# Mutating a minibinder against the Rsc1 BAH domain

The target is the BAH domain of chromatin structure-remodeling complex subunit Rsc1 from Schizosaccharomyces pombe.

Target sequence: TLLNVGDWVLIRNPADSSKPIVSQIYRIWKSDDDINYVTVCWYLRPEQTVHRADAVFYENEVFKTSLYRDHPVSEIVGRCFVMYITRYIRGRPKGIRSTPVFVCESRYNDDTKQFSKIK

Starting minibinder: SRLRALRANPALWAILEDFIGNFGLDANDPDKVEIRVLSDSPAHKRIRIQFKDKKTGDVYVANLPRLR

Backbone model:
Amino acid sequence: TLLNVGDWVLIRNPADSSKPIVSQIYRIWKSDDDINYVTVCWYLRPEQTVHRADAVFYENEVFKTSLYRDHPVSEIVGRCFVMYITRYIRGRPKGIRSTPVFVCESRYNDDTKQFSKIK
Amino acid sequence: SRLRALRANPALWAILEDFIGNFGLDANDPDKVEIRVLSDSPAHKRIRIQFKDKKTGDVYVANLPRLR
């Protein structure tokens, strides 16, 4: 079970174990104490955003952020995929039915509370 | 009132002030913004807040962490 930069992983969420943190690996590194870490970029779920009351979200939609965080590899609880809606509606890739899939079409700036389209 | 209880929690109120401020509004100015608590159940991990820009009519939802 090899980790690579660019992989999407689910990080343990102590506040709610049913809703792990969706993230993408940007770096894999080891501390001076010989502990393996990843630096990830978090994706936020709709309930973690400030949004218009009439906003409508795709099922399993998440928003890419610039929140970079270090996590010990031990906090990774699984893998996932994040894809655009056009790829998602084609169905899941063959042979990966059990891996969670999320849809991402927008970025969310957690500092300004603003959404922007990725494309 | 749930709004009064929220105002009495300075840590939560500060978070809400930051959220609302990012929209050019002042959480402490009731002439310009209307704030309502939508949900504040102990069974839920977050407190759901609605705020309305009284000038534009725009309405937003925010979720505050349940602190202390």

Nothing here is measured: all structures and changes in binding are computed predictions.

## F23->M

The mutation F23->M, in binder helix 2, leaves predicted binding about the same. Phenylalanine rests against target V50 and K113, whereas methionine only grazes them and target T112. Binder N22 also loses contact with target T112, and binder A62 with target V50. These losses do not explain the tie, and the starting design remains the incumbent.

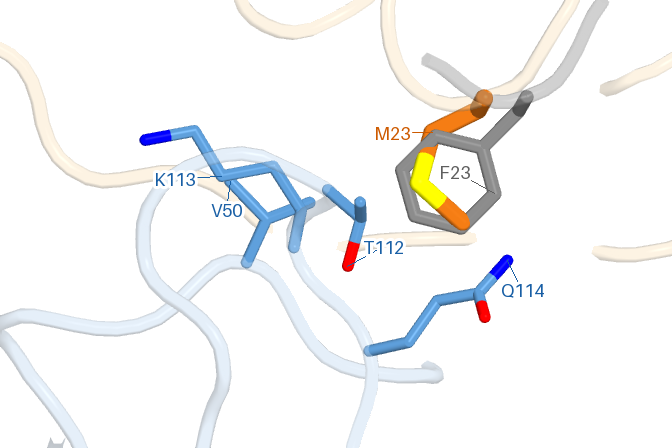
F23->M near target V50, T112, K113 and Q114, with the old side chain gray, the new one orange and target residues blue. Each close-up shows one of several predicted models, with close polar atoms joined by dashes; a bond that most other predictions lack is treated as absent in the text.

## F23->L/F51->M

F23->L/F51->M brings a large predicted loss. In the incumbent, these rings from helix 2 and strand 2 both meet target V50. The mutant cannot be placed reliably on the target, perhaps because the smaller side chains cover that valine poorly. Both phenylalanines stay.

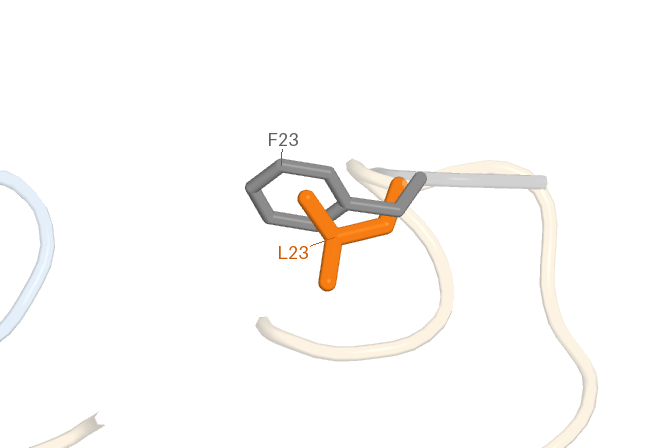
F23->L, with the incumbent superimposed on the mutant's pose.

## F19->I/R68->Q

The F19->I/R68->Q mutant is predicted to bind much more tightly and becomes the incumbent. In helix 2, isoleucine keeps the ring's contact with target V50 but gives up target K113. Loop position 68 has no lasting contact before or after. A compact hydrophobic group may fit V50 better, though neither mutation is tested alone.

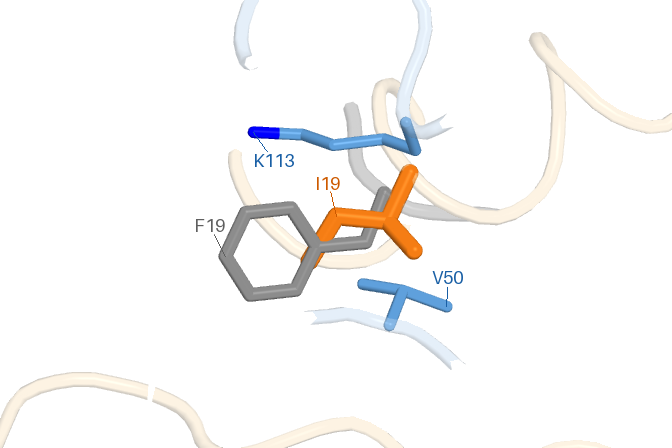
F19->I beside target V50 and K113.

## N22->T

N22->T, in helix 2, is predicted to improve binding and is kept. Asparagine hydrogen-bonds to the backbone of target D111 and lies against target T112 and K113; threonine merely brushes all three. The contacts do not explain the gain, but that hydrogen bond appears dispensable.

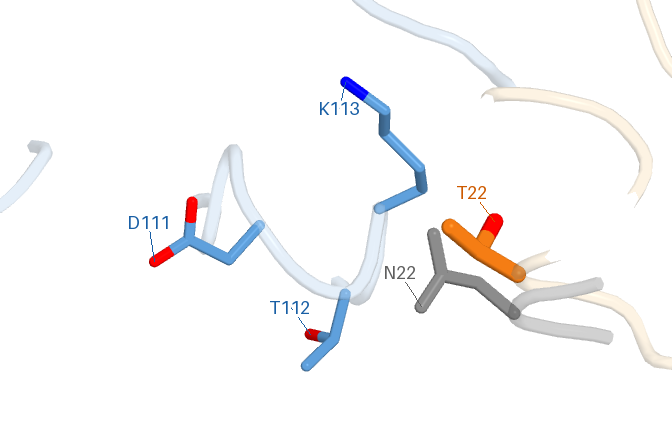
N22->T beside target D111, T112 and K113.

## T22->Y/R46->K

With T22->Y/R46->K, the binder is predicted to bind far more weakly, so the incumbent stands. Tyrosine restores the hydrogen bond to target D111 and presses on D111, T112 and K113. In binder strand 2, lysine loses arginine's faint contact with target E47 and Q48. The ring may be too bulky here: extra contacts need not mean a better fit.

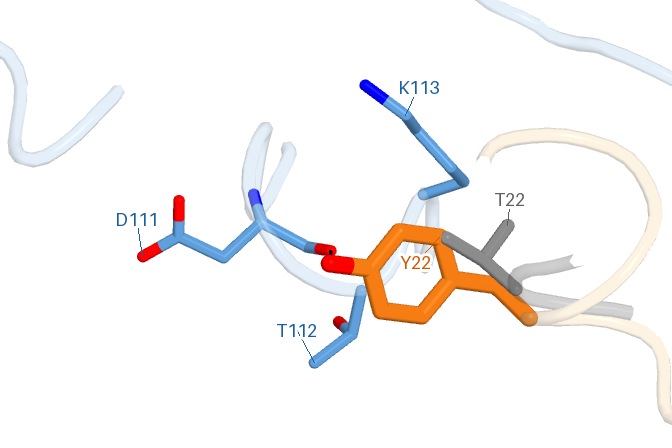
T22->Y with target D111, T112 and K113.

## F23->E/V61->L

F23->E/V61->L is predicted to impair binding severely and is dropped. Binder F23 covers target V50 and K113, while V61, in binder strand 3, sits against target H51 and A53. No dependable complex emerges for the mutant. Burying a charge beside V50 is a plausible cost, although the longer leucine could contribute.

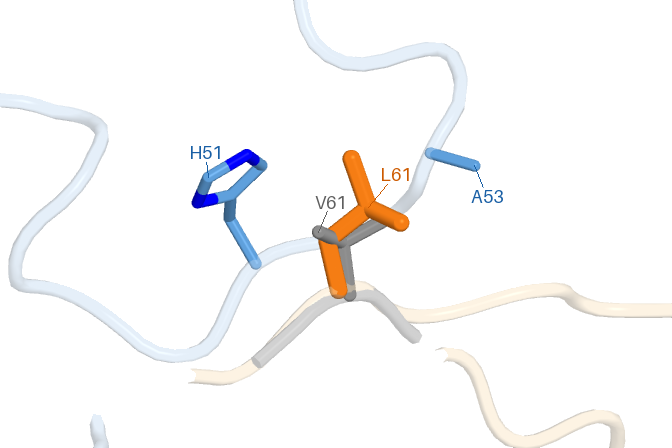
V61->L near target H51 and A53.

## R46->N/V59->W

Predicted binding is essentially unchanged by R46->N/V59->W, and the incumbent stays. Asparagine loses the light contact with target E47 and Q48. In strand 3, tryptophan gives up valine's packing against target A53 but keeps the hydrogen bond between their backbones, which requires no particular side chain.

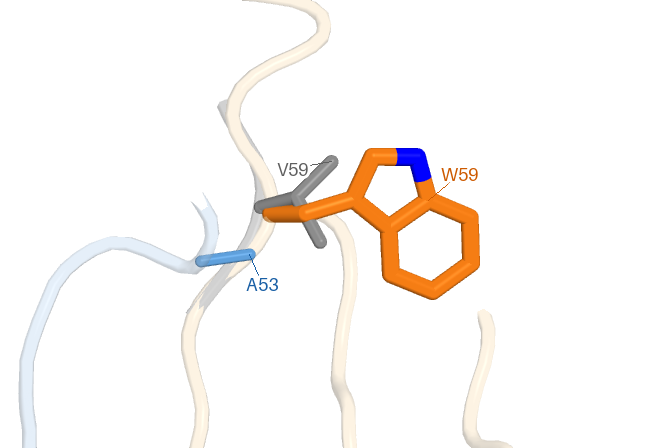
V59->W beside target A53.

## R46->N

Alone, R46->N also makes little predicted difference and is not adopted. The faint contact with target E47 and Q48 again disappears, while binder K45 gains a salt bridge to target D16. Comparison with the previous mutant suggests that V59->W is roughly neutral too. Since R46 seems expendable, tyrosine is the likelier cause of the T22->Y/R46->K loss.

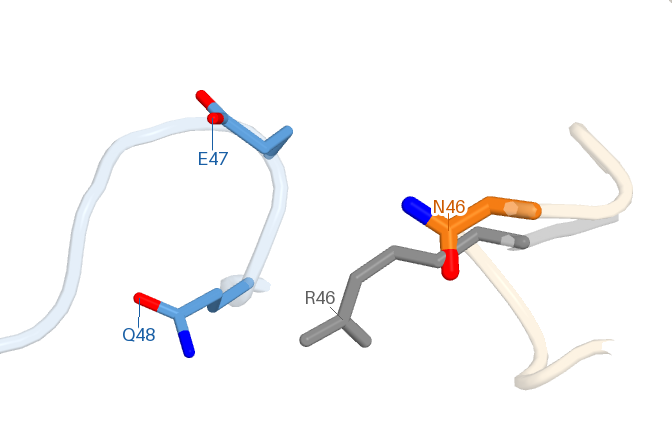
R46->N near target E47 and Q48.

## V61->E/A62->S

V61->E/A62->S gives a predicted loss and is set aside. Glutamate retains the backbone hydrogen bond and packing with target H51 but loses valine's contact with target A53. Serine, like alanine, lies against target V50. Both mutations make strand 3 more polar, which may raise the cost of shedding water on binding.

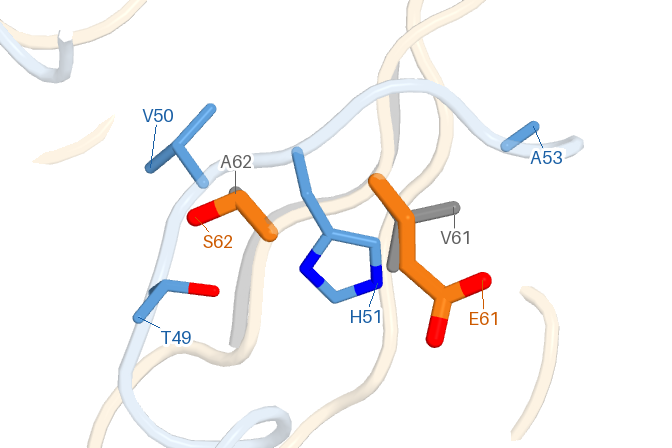
V61->E/A62->S with target T49, V50, H51 and A53.

## T22->V/V59->A

The T22->V/V59->A mutant is predicted to bind much more weakly and is discarded. In the incumbent, T22 skims target D111, T112 and K113, and V59 bonds to and rests on target A53. The mutant has no trustworthy placement, so contacts cannot explain why such modest changes cost so much.

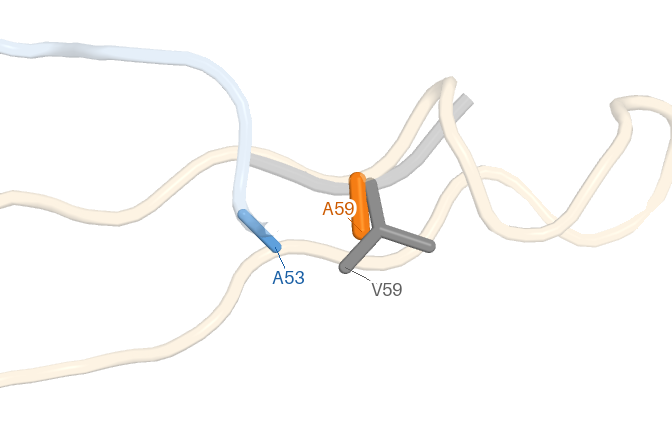
V59->A near target A53.

## V59->Y/N63->R

A large predicted loss follows from V59->Y/N63->R, and neither mutation is kept. Tyrosine holds the backbone bond to target A53 without valine's packing, as the tolerated tryptophan does. Further along strand 3, arginine preserves asparagine's packing on target E47 and its bond to that backbone, and also reaches target Q48. Its length or charge may be unsuitable, though the contacts show no clear cause.

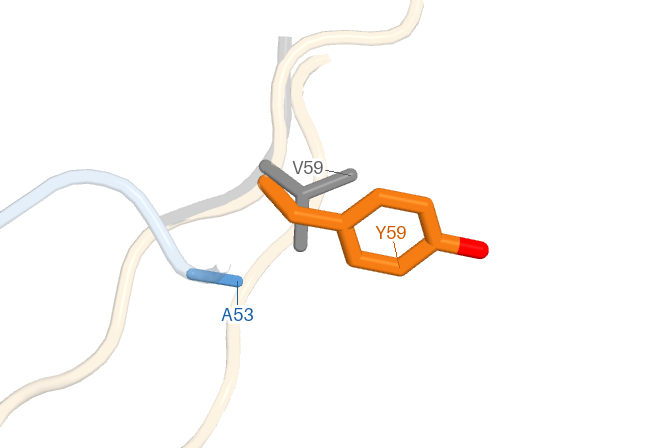
V59->Y beside target A53.

## F23->E/F51->Y

F23->E/F51->Y is predicted to impair binding greatly, leaving the incumbent in place. The two phenylalanines against target V50 become a charged residue and a hydroxyl-bearing ring, and the bound arrangement turns uncertain. Both mutants carrying E23 fare badly, which suggests a need for nonpolar cover here, although each has a second mutation.

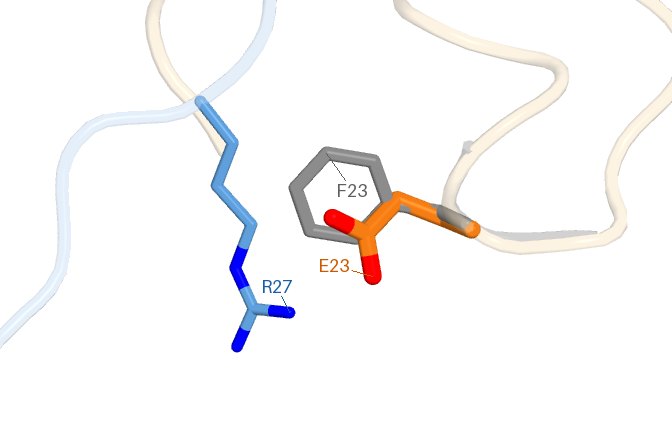
F23->E near target R27, with the incumbent superimposed on the mutant's pose.

## T22->V/R66->L

T22->V/R66->L yields a predicted gain and becomes the incumbent. Valine swaps threonine's hydroxyl for a methyl and settles against target T112 and K113. In the binder's terminal loop, leucine lightly meets target V50 and K113, where arginine has no stable contact. Added nonpolar surface may help, but the credit cannot be divided.

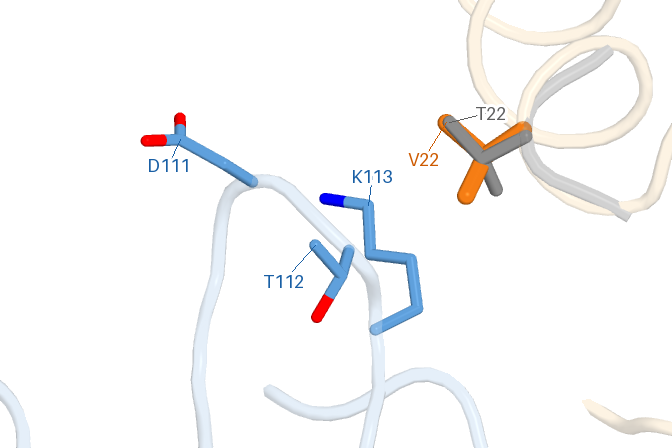
T22->V beside target D111, T112 and K113.

## Y60->D/V61->N

The Y60->D/V61->N mutant is predicted to bind far more weakly and is rejected. Binder Y60 lies against target H51 and R52, and binder V61 against target H51 and A53. With short polar replacements, no convincing complex forms, probably because the middle of strand 3 loses much of its packing surface.

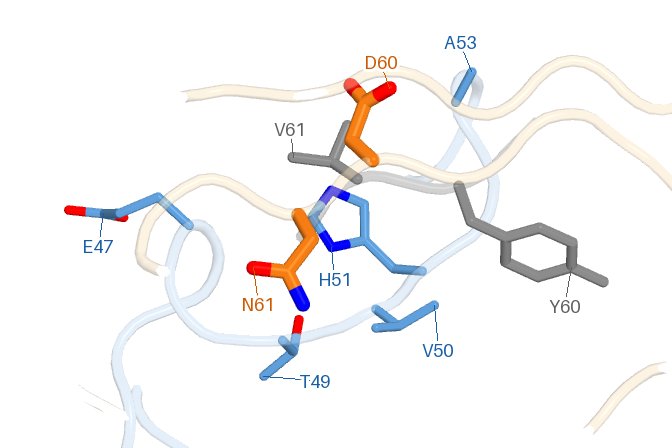
Y60->D/V61->N near target E47, T49, V50, H51 and A53, with the incumbent superimposed on the mutant's pose.

## V59->D/V61->T

V59->D/V61->T is predicted to be about neutral and is not carried forward. Both backbone hydrogen bonds survive. Aspartate still rests on target A53, while threonine keeps target H51 and loses A53. Elsewhere, binder K45 gains a hydrogen bond to the backbone of target A15, and binder L67 meets target W42. Threonine's valine-like shape may explain why this polar residue is tolerated.

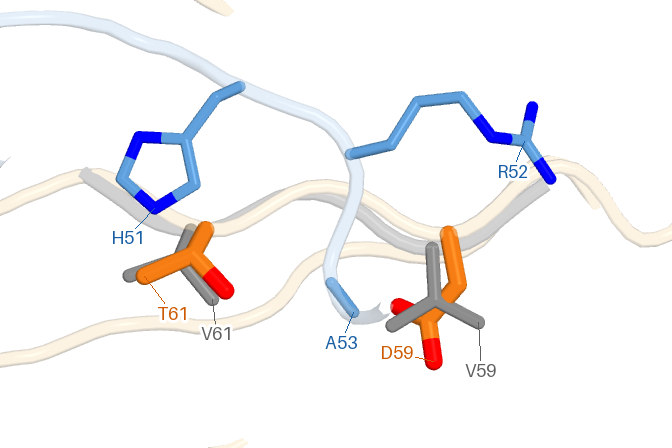
V59->D/V61->T with target H51, R52 and A53.

## I19->W/Q68->L

I19->W/Q68->L is predicted to impair binding, so the incumbent holds. Tryptophan keeps target V50 and adds K113, and leucine brings the previously free binder terminus onto target P14 and A15. Binder K45 gains packing on target A15, as do binder R46 and N63 on target E47. These additions do not explain the loss, although both comparisons at position 19 are consistent with isoleucine fitting better than an aromatic ring.

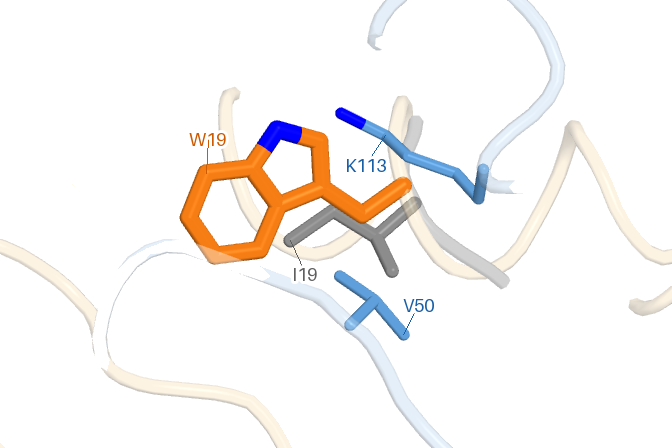
I19->W beside target V50 and K113.

## I15->Q/V59->A

With I15->Q/V59->A, the binder is predicted to bind more tightly, and both mutations are kept. Position 15, in helix 2, has no persistent target contact either way. Alanine retains the backbone bond to target A53 but loses the packing, and binder L67 gains contact with target W42. The contacts offer no clear explanation. V22 and A59, a large predicted loss together earlier, now coexist alongside Q15 and L66, so their effect seems to depend on the surrounding sequence.

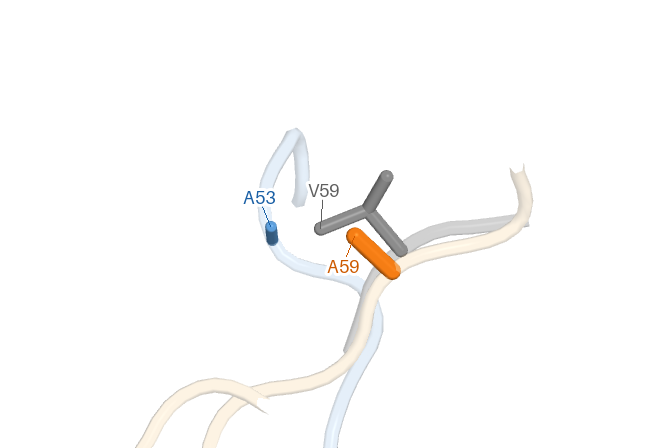
V59->A beside target A53.

## The design with I15->Q/F19->I/N22->V/V59->A/R66->L/R68->Q

This incumbent is the best of the series. Its interface is modelled with confidence, and it is predicted to bind much more tightly than the starting design.

Final sequence: SRLRALRANPALWAQLEDIIGVFGLDANDPDKVEIRVLSDSPAHKRIRIQFKDKKTGDAYVANLPLLQ

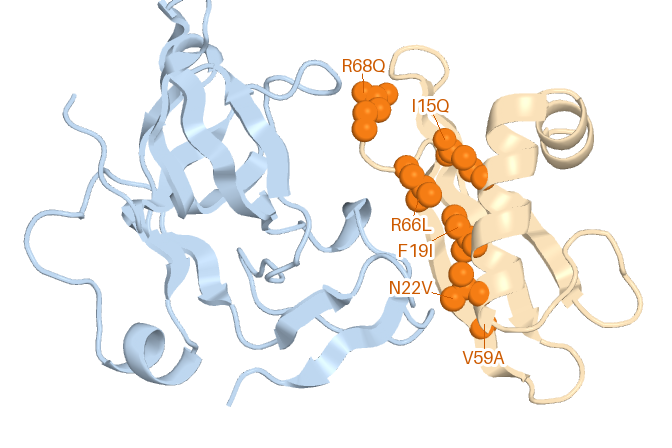
The final complex, with the target pale blue, the binder pale orange and side chains that differ from the start as orange spheres.

## What the target wants from a binder

The predictions favor nonpolar cover for target V50, supplied by binder I19, F23, F51 and A62. Next to it, a compact residue such as binder V22 suits target T112 and K113.

Binder strand 3 provides the other anchor, pairing its backbone at positions 59 and 61 with target A53 and H51. Position 59 accepts varied side chains, depending on context, whereas 61 does best with a valine-like shape. The favored designs also keep aromatic Y60 against target H51 and R52, acidic D58 in a salt bridge with target R52, and N63 bonded to the backbone of target E47.

The warnings come from paired mutations and are therefore tentative. The predictions disfavor aromatic bulk at binder positions 19 and 22, negative charge at 23, 60 and 61, and arginine at 63, even where the mutant makes additional contacts.